Substitutions in an antibody Fv against a bacterial lipoyl-binding domain-containing protein

Target: MKVVDLTIPDIGDADSIELIQWNFKEGETFAEGDEICDLVTDKATFSLEAPSAGVIQKILIPAKSKVEIGQKAAILEIQEDA

Starting Fv, numbered sequentially along each chain: VH: EVKLVESGGGLVQPGGSLKLSCATSGFPFSKNKMYWVRQNSEKRLEWVAFITSNGESTFYADIVKGRFTISRDNAKNTLYLQMSRLKSEDTAMYYCTRVKNAKLGGVIISLILLDWGQGTLVTVSA VL: DIQMTQTTSSLSASLGDRVTISCRASQDISNGLNWYQQKPDGTVKLLIFYASRLQSGVPSRFSGSGSGTDYSLTISNLEQEDIATYFCQQGLTLKLTFGGGTKLEIL

Folding the sequences together gives this model.
Amino acid sequence: MKVVDLTIPDIGDADSIELIQWNFKEGETFAEGDEICDLVTDKATFSLEAPSAGVIQKILIPAKSKVEIGQKAAILEIQEDA
Amino acid sequence: EVKLVESGGGLVQPGGSLKLSCATSGFPFSKNKMYWVRQNSEKRLEWVAFITSNGESTFYADIVKGRFTISRDNAKNTLYLQMSRLKSEDTAMYYCTRVKNAKLGGVIISLILLDWGQGTLVTVSA
Amino acid sequence: DIQMTQTTSSLSASLGDRVTISCRASQDISNGLNWYQQKPDGTVKLLIFYASRLQSGVPSRFSGSGSGTDYSLTISNLEQEDIATYFCQQGLTLKLTFGGGTKLEIL
Repeated sequence: MKVVDLTIPDIGDADSIELIQWNFKEGETFAEGDEICDLVTDKATFSLEAPSAGVIQKILIPAKSKVEIGQKAAILEIQEDA
Repeated sequence: EVKLVESGGGLVQPGGSLKLSCATSGFPFSKNKMYWVRQNSEKRLEWVAFITSNGESTFYADIVKGRFTISRDNAKNTLYLQMSRLKSEDTAMYYCTRVKNAKLGGVIISLILLDWGQGTLVTVSA
Repeated sequence: DIQMTQTTSSLSASLGDRVTISCRASQDISNGLNWYQQKPDGTVKLLIFYASRLQSGVPSRFSGSGSGTDYSLTISNLEQEDIATYFCQQGLTLKLTFGGGTKLEIL
């Protein structure tokens, strides 16, 4: 198990990014590929996926927040790849 | 079997109000994003309002912003649209729709209207 | 906003025919293109999503193709039940937009 930051990825040429929903609560477990949160811009709709199975340790940005590329949105505890 | 049943449409004068309901069953309503979509007399389809699965975020088409409010009651599996200050151009068949995500590549998703109700007619006429 | 154009507003064909309905986006939508069928009674159902993926329960005579800005719905071996209006819709952005529809009549 390792602790990683969930960060807002570089999504190209967009005016603003809004985090619109968390699909998991703090302490709730997720599987690899699960959609952890949803984002929108004027250019596209996005979903950030879990890199592996794990749990949300802490949500740093509430839903309905404007966010920036590279911003830390949550702290995850995830399984290391075998 | 998935069901979405809209109700609350009718004839109303300009400036009036209506509240639409969409009773749902056959799927985990609280896990689905939802849209209201309308079809006017020229048969054009347009989105009206969007709500996230837990209700945290709502979005509106510019032409209804400030006049319409989308909401949901996940305990009752019901979606709502409160319409106020109605105008003749709001005359349409209003559909409740269930959203599905499809991955386009990387983190980008497409929003798909997976299931549609049969619609409820709103007529705004003097 | 992304505009969706279906230049053919109506189309007549015979039972057993193969027809193609076109849809064009004003910008690249990265296969975020869906097709819907609206029956004369107003009932709407999803046919195709992600440009080419067949929705569960939809007959295999329906298919979708295209990429970028240009997309098509093909209906082979037309049946009487295919009398309907067909709409494309982009779902790349939250501000969904629809084509104007193509009404299919069977002679």

All structures here are modeled, so every effect on binding is a prediction rather than a measurement.

Round 1. Heavy S53 hydrogen-bonds to target Q21, F59 rests on target E18, I20 and V40, and I108 on target F46. Does heavy S53N/F59K/I108Y bind worse than the parent, the best design so far?

Result: Yes, far worse by prediction. No reliable complex emerges, so contacts cannot single out a cause.

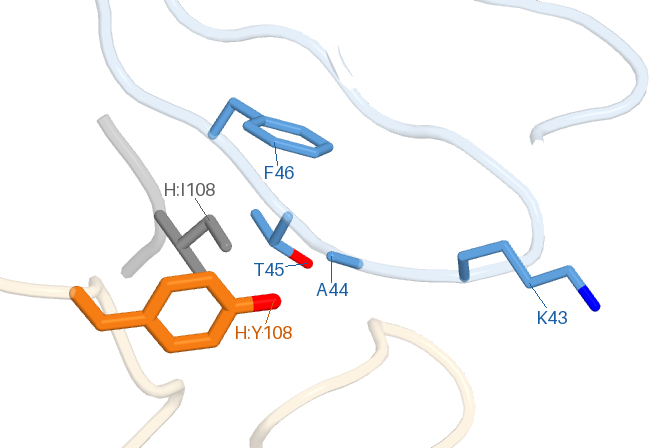
Heavy I108Y overlaid on the parent's pose near target A44 and F46, with the old side chain gray, the new orange and the target blue. The close-ups each come from a single predicted structure, whose polar contacts are dashed; the description keeps to bonds found in a majority of the models.

Round 2. Heavy S53N/V107P/S110E changes the Q21 contact, a CDR-H3 valine against target F46 and L48, and a serine without steady contacts. Is it an improvement or a regression?

Result: A predicted improvement, and the new parent. Heavy N53 keeps a backbone hydrogen bond to target Q21. Heavy P107 retains target F46 and the backbone bond to S47 but loses L48, while heavy E110 makes no lasting contact. These contacts leave the gain unexplained.

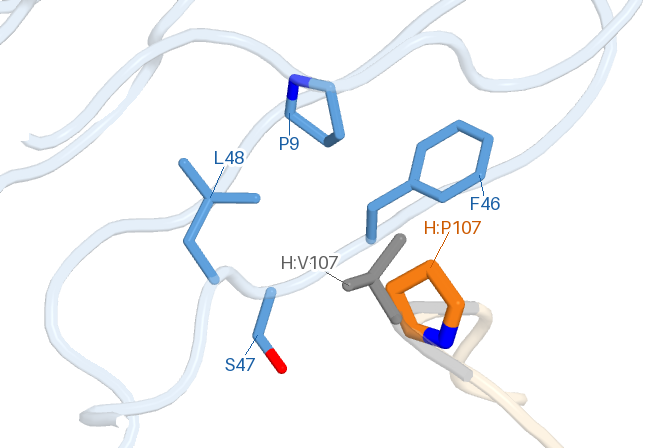
Heavy V107P beside target F46, S47 and L48.

Round 3. Heavy N53 binds target Q21, heavy L111 grazes target T45, and light T93 meets target K43. What does heavy N53L/L111A with light T93F do to affinity?

Result: Predicted affinity falls sharply, and the variant cannot be placed reliably. Leucine may suit polar Q21 poorly, but nothing isolates it.

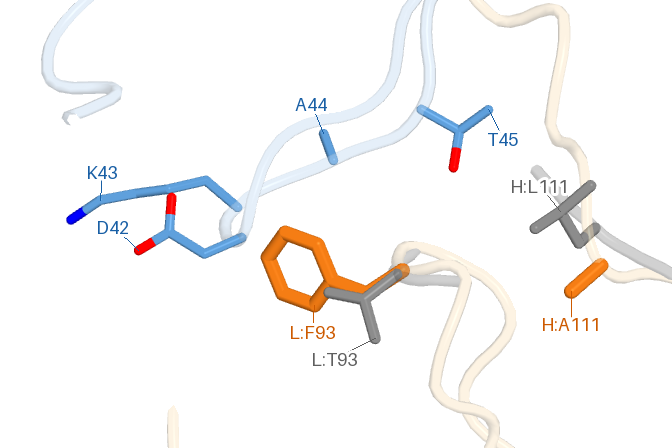
Light T93F and heavy L111A overlaid on the parent's pose near target K43 and T45.

Round 4. Heavy E56 touches target A63 and the W22 backbone, while light L92 touches target A44 and pairs backbones with T45, beside heavy L111. Is heavy E56T/L111I with light L92F worse?

Result: Yes, much worse in the model, with no dependable pose. Phenylalanine might crowd the backbone pairing.

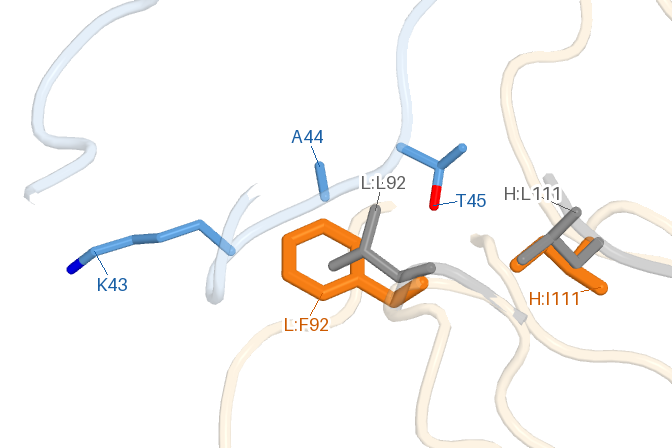
Light L92F and heavy L111I overlaid on the parent's pose near target A44 and T45.

Round 5. In CDR-H3, N101 brushes target E35, I108 lies against target A44 and F46, and I109 packs against target T45 and F46, pairing backbones with T45. Does heavy N101T/I108M/I109T improve or regress?

Result: Predicted binding improves greatly, and all three carry forward. Heavy T101 and M108 touch what their predecessors did, but T109 adds hydrogen bonds to target T45. Threonine keeps isoleucine's strand-friendly branching and supplies a hydroxyl, a plausible source of the shared gain.

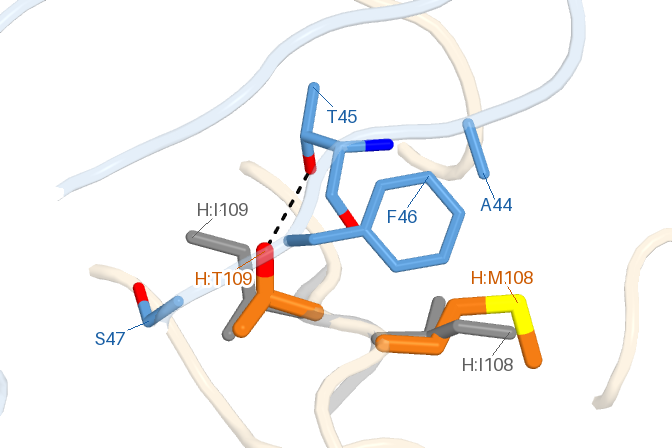
Heavy I109T/I108M beside target A44, T45 and F46.

Round 6. Heavy P107 sits on target F46, and light S30 has no steady partner. How does heavy P107L with light S30F affect affinity?

Result: It raises predicted affinity, and both join the parent. Heavy L107 also reaches target P9, and heavy F50 now meets target I20. Light F30 stays out of steady contact, so leucine's wider nonpolar coverage is the likelier explanation.

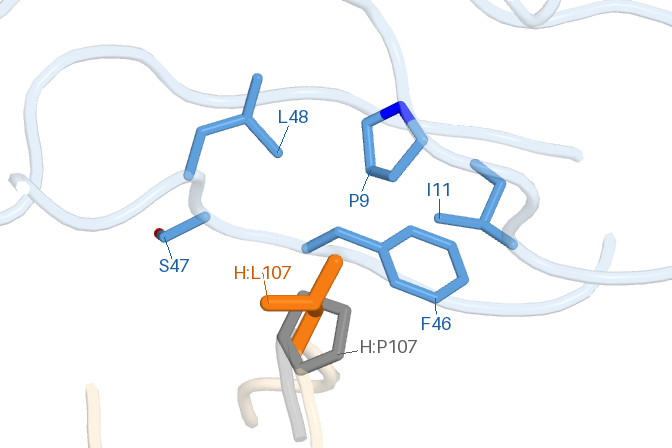
Heavy P107L beside target P9 and F46.

Round 7. Heavy F50 and F59 share target I20, F59 also covering E18 and V40, while heavy M108 meets target A44 and F46. Is heavy F50T/F59Y/M108K worse?

Result: Yes, predicted binding is far worse. Heavy Y59 hydrogen-bonds to target E18 but leaves V40, T50 loses target I20, and K108 brings a charge against nonpolar neighbors. New polar contacts apparently cannot replace the hydrophobic fit.

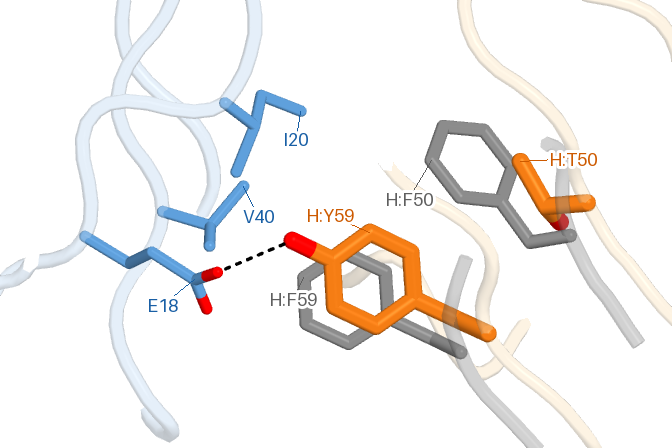
Heavy F59Y/F50T beside target E18, I20 and V40.

Round 8. Heavy F50 touches target I20, heavy E56 target A63, and light L92 target A44 and T45. Is heavy F50I/E56T with light L92V a step forward or back?

Result: A predicted step back. Heavy T56 and light V92 preserve their contacts, but heavy I50 loses target I20, suggesting that position needs reach as well as hydrophobicity.

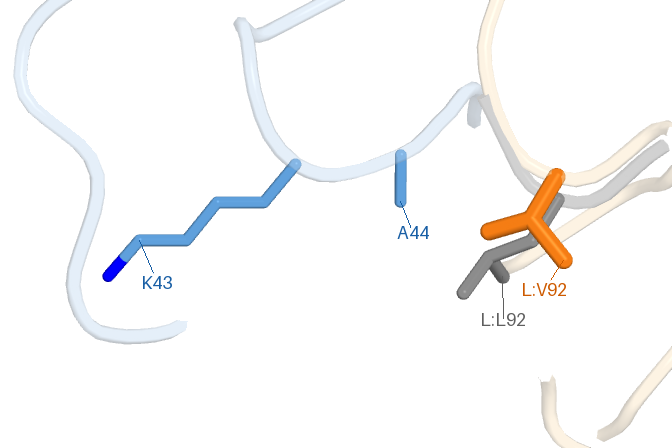
Light L92V beside target K43 and A44.

Round 9. Heavy T52 nestles against target I20 and Q21, and heavy T109 hydrogen-bonds to target T45. What happens to affinity with heavy T52W/T109I?

Result: It drops steeply in the prediction. Heavy W52 gains target D38 and V40, but heavy F50 and N53 lose their contacts, perhaps displaced by its bulk. Heavy I109 gives up the hydroxyl's bonds, consistent with round 5.

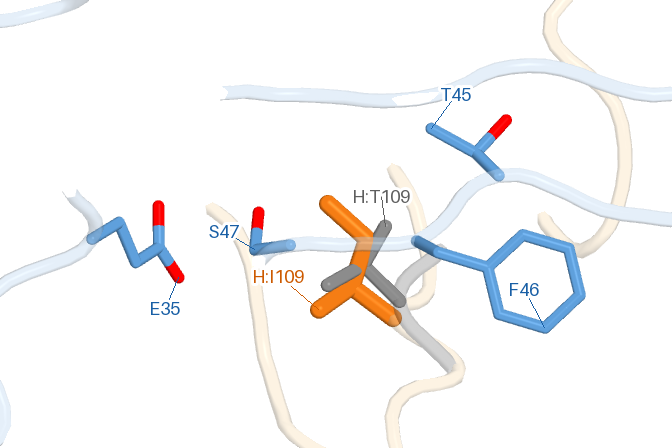
Heavy T109I beside target T45, F46 and S47.

Round 10. Heavy L107 covers target P9 and F46, and heavy L111 leans on target T45. Does heavy L107F/L111Q bind worse?

Result: No, they are predicted to be comparable, and the parent stays. Heavy F107 adds target I11 and L48, and Q111 hydrogen-bonds to target T45. Both seem tolerated, though their effects could cancel.

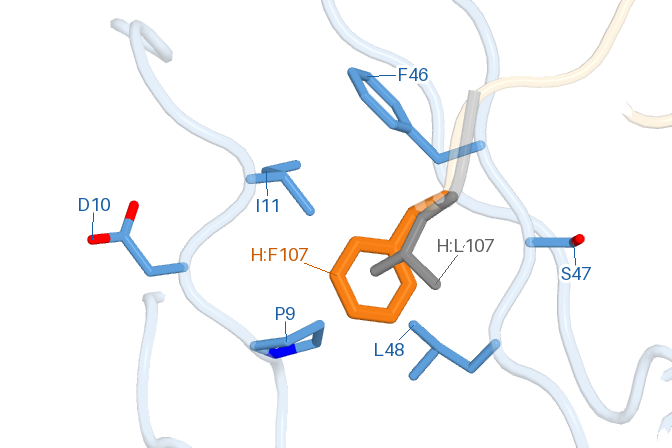
Heavy L107F beside target P9, I11, F46 and L48.

Round 11. Heavy T52 and N53 meet target Q21, T52 also touching I20, and heavy K103 forms a salt bridge with target E49. Is heavy T52M/N53L/K103N a gain or a loss?

Result: A large predicted loss, with the pose unresolved. Removing the charge and replacing polar groups beside Q21 could both contribute.

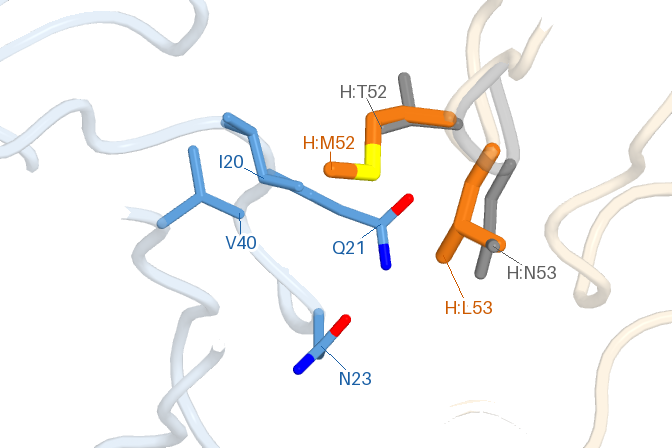
Heavy T52M/N53L overlaid on the parent's pose near target I20 and Q21.

Round 12. Heavy F50 and S57 touch target I20, the serine hydrogen-bonding to its backbone, and heavy N53 binds target Q21. What does heavy F50S/N53S/S57M do to affinity?

Result: It greatly lowers expected affinity, leaving no trustworthy pose. Serine worked at heavy 53 originally, so suspicion falls more on the changes around I20.

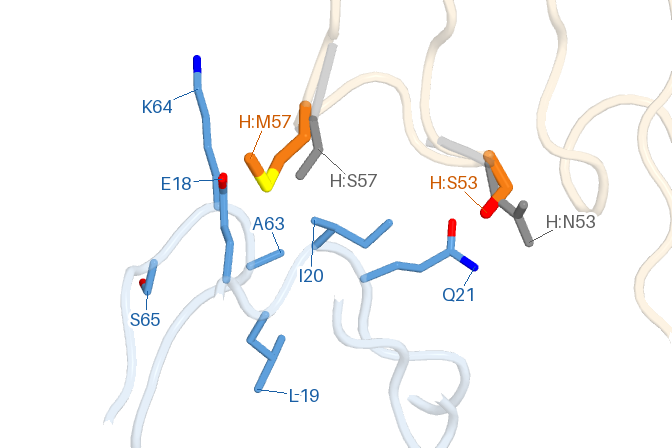
Heavy S57M/N53S overlaid on the parent's pose near target I20 and Q21.

Round 13. Heavy S57 bonds to target I20, heavy T101 skims target E35, and light L92 meets target A44 and T45. Is heavy S57R/T101V with light L92V worse?

Result: Yes, far worse as modeled, with placement uncertain. Light V92 kept its contacts in round 8, making the bulky arginine a likelier cause.

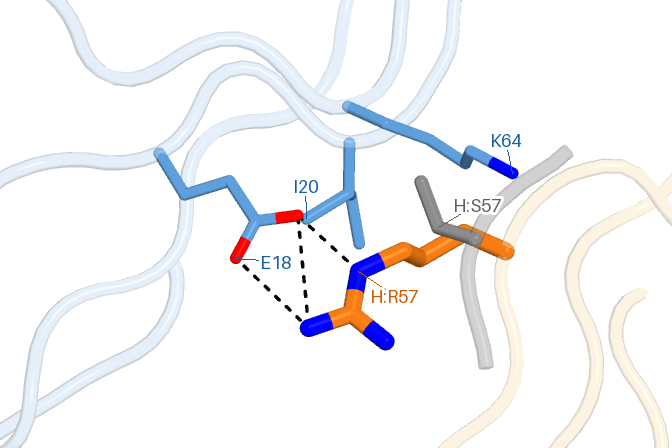
Heavy S57R beside target E18, I20 and K64.

Round 14. Heavy K33 forms a salt bridge with target D38, and heavy S57 bonds to the target I20 backbone. Is heavy K33R/S57Y an improvement or a regression?

Result: A predicted regression. Heavy R33 keeps the bridge. Heavy Y57 reaches target E18 and K64 but forfeits the backbone bond, and heavy F59 loses target E18 and I20, possibly crowded out.

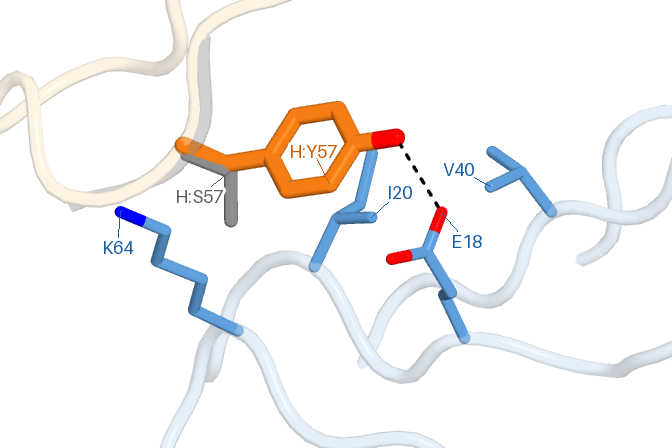
Heavy S57Y beside target E18, I20 and K64.

Round 15. Heavy F50 rests on target I20, and light L94 only grazes target V40 and T45. How does heavy F50E with light L94V change affinity?

Result: Predicted affinity falls a long way, and no convincing complex forms. Glutamate probably suits this nonpolar patch poorly.

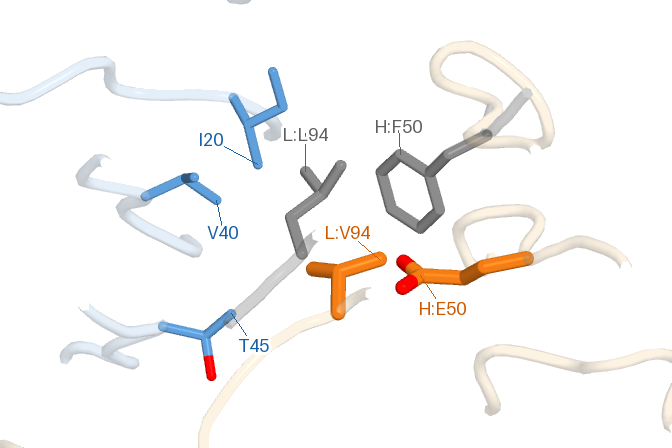
Light L94V and heavy F50E beside target I20, V40 and T45.

The best design comes from round 6 and is predicted to bind far better than the start. It carries heavy S53N/N101T/V107L/I108M/I109T/S110E and light S30F: VH: EVKLVESGGGLVQPGGSLKLSCATSGFPFSKNKMYWVRQNSEKRLEWVAFITNNGESTFYADIVKGRFTISRDNAKNTLYLQMSRLKSEDTAMYYCTRVKTAKLGGLMTELILLDWGQGTLVTVSA VL: DIQMTQTTSSLSASLGDRVTISCRASQDIFNGLNWYQQKPDGTVKLLIFYASRLQSGVPSRFSGSGSGTDYSLTISNLEQEDIATYFCQQGLTLKLTFGGGTKLEIL

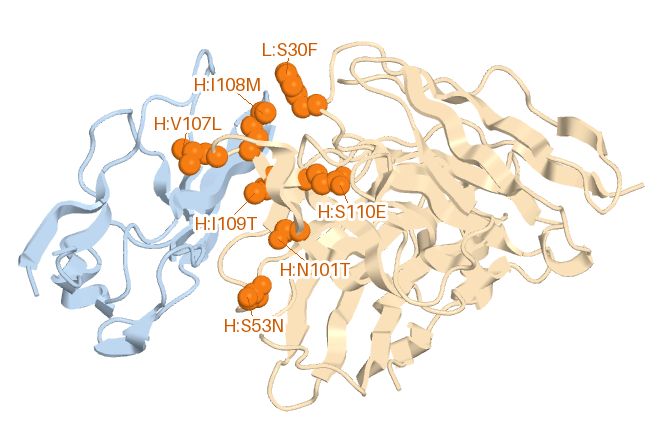
The final complex, target pale blue and binder pale orange, with side chains changed from the start as orange spheres.

The predictions favor backbone pairing of heavy 107 with target S47, and of heavy 109 and light 92 with target T45. They favor threonine at heavy 109 and nonpolar side chains at heavy 107 and 108 over target P9, A44 and F46. Around target I20 and Q21, they favor phenylalanines at heavy 50 and 59 and compact polar residues at heavy 52, 53 and 57. Positive charges at heavy 33 and 103 complement target D38 and E49.

Although no substitution appears alone, the predictions argue against replacing heavy F50, enlarging heavy 52 or 57, or adding charge to the hydrophobic patches. Extra contacts offer no predicted benefit here when they come at the cost of existing ones.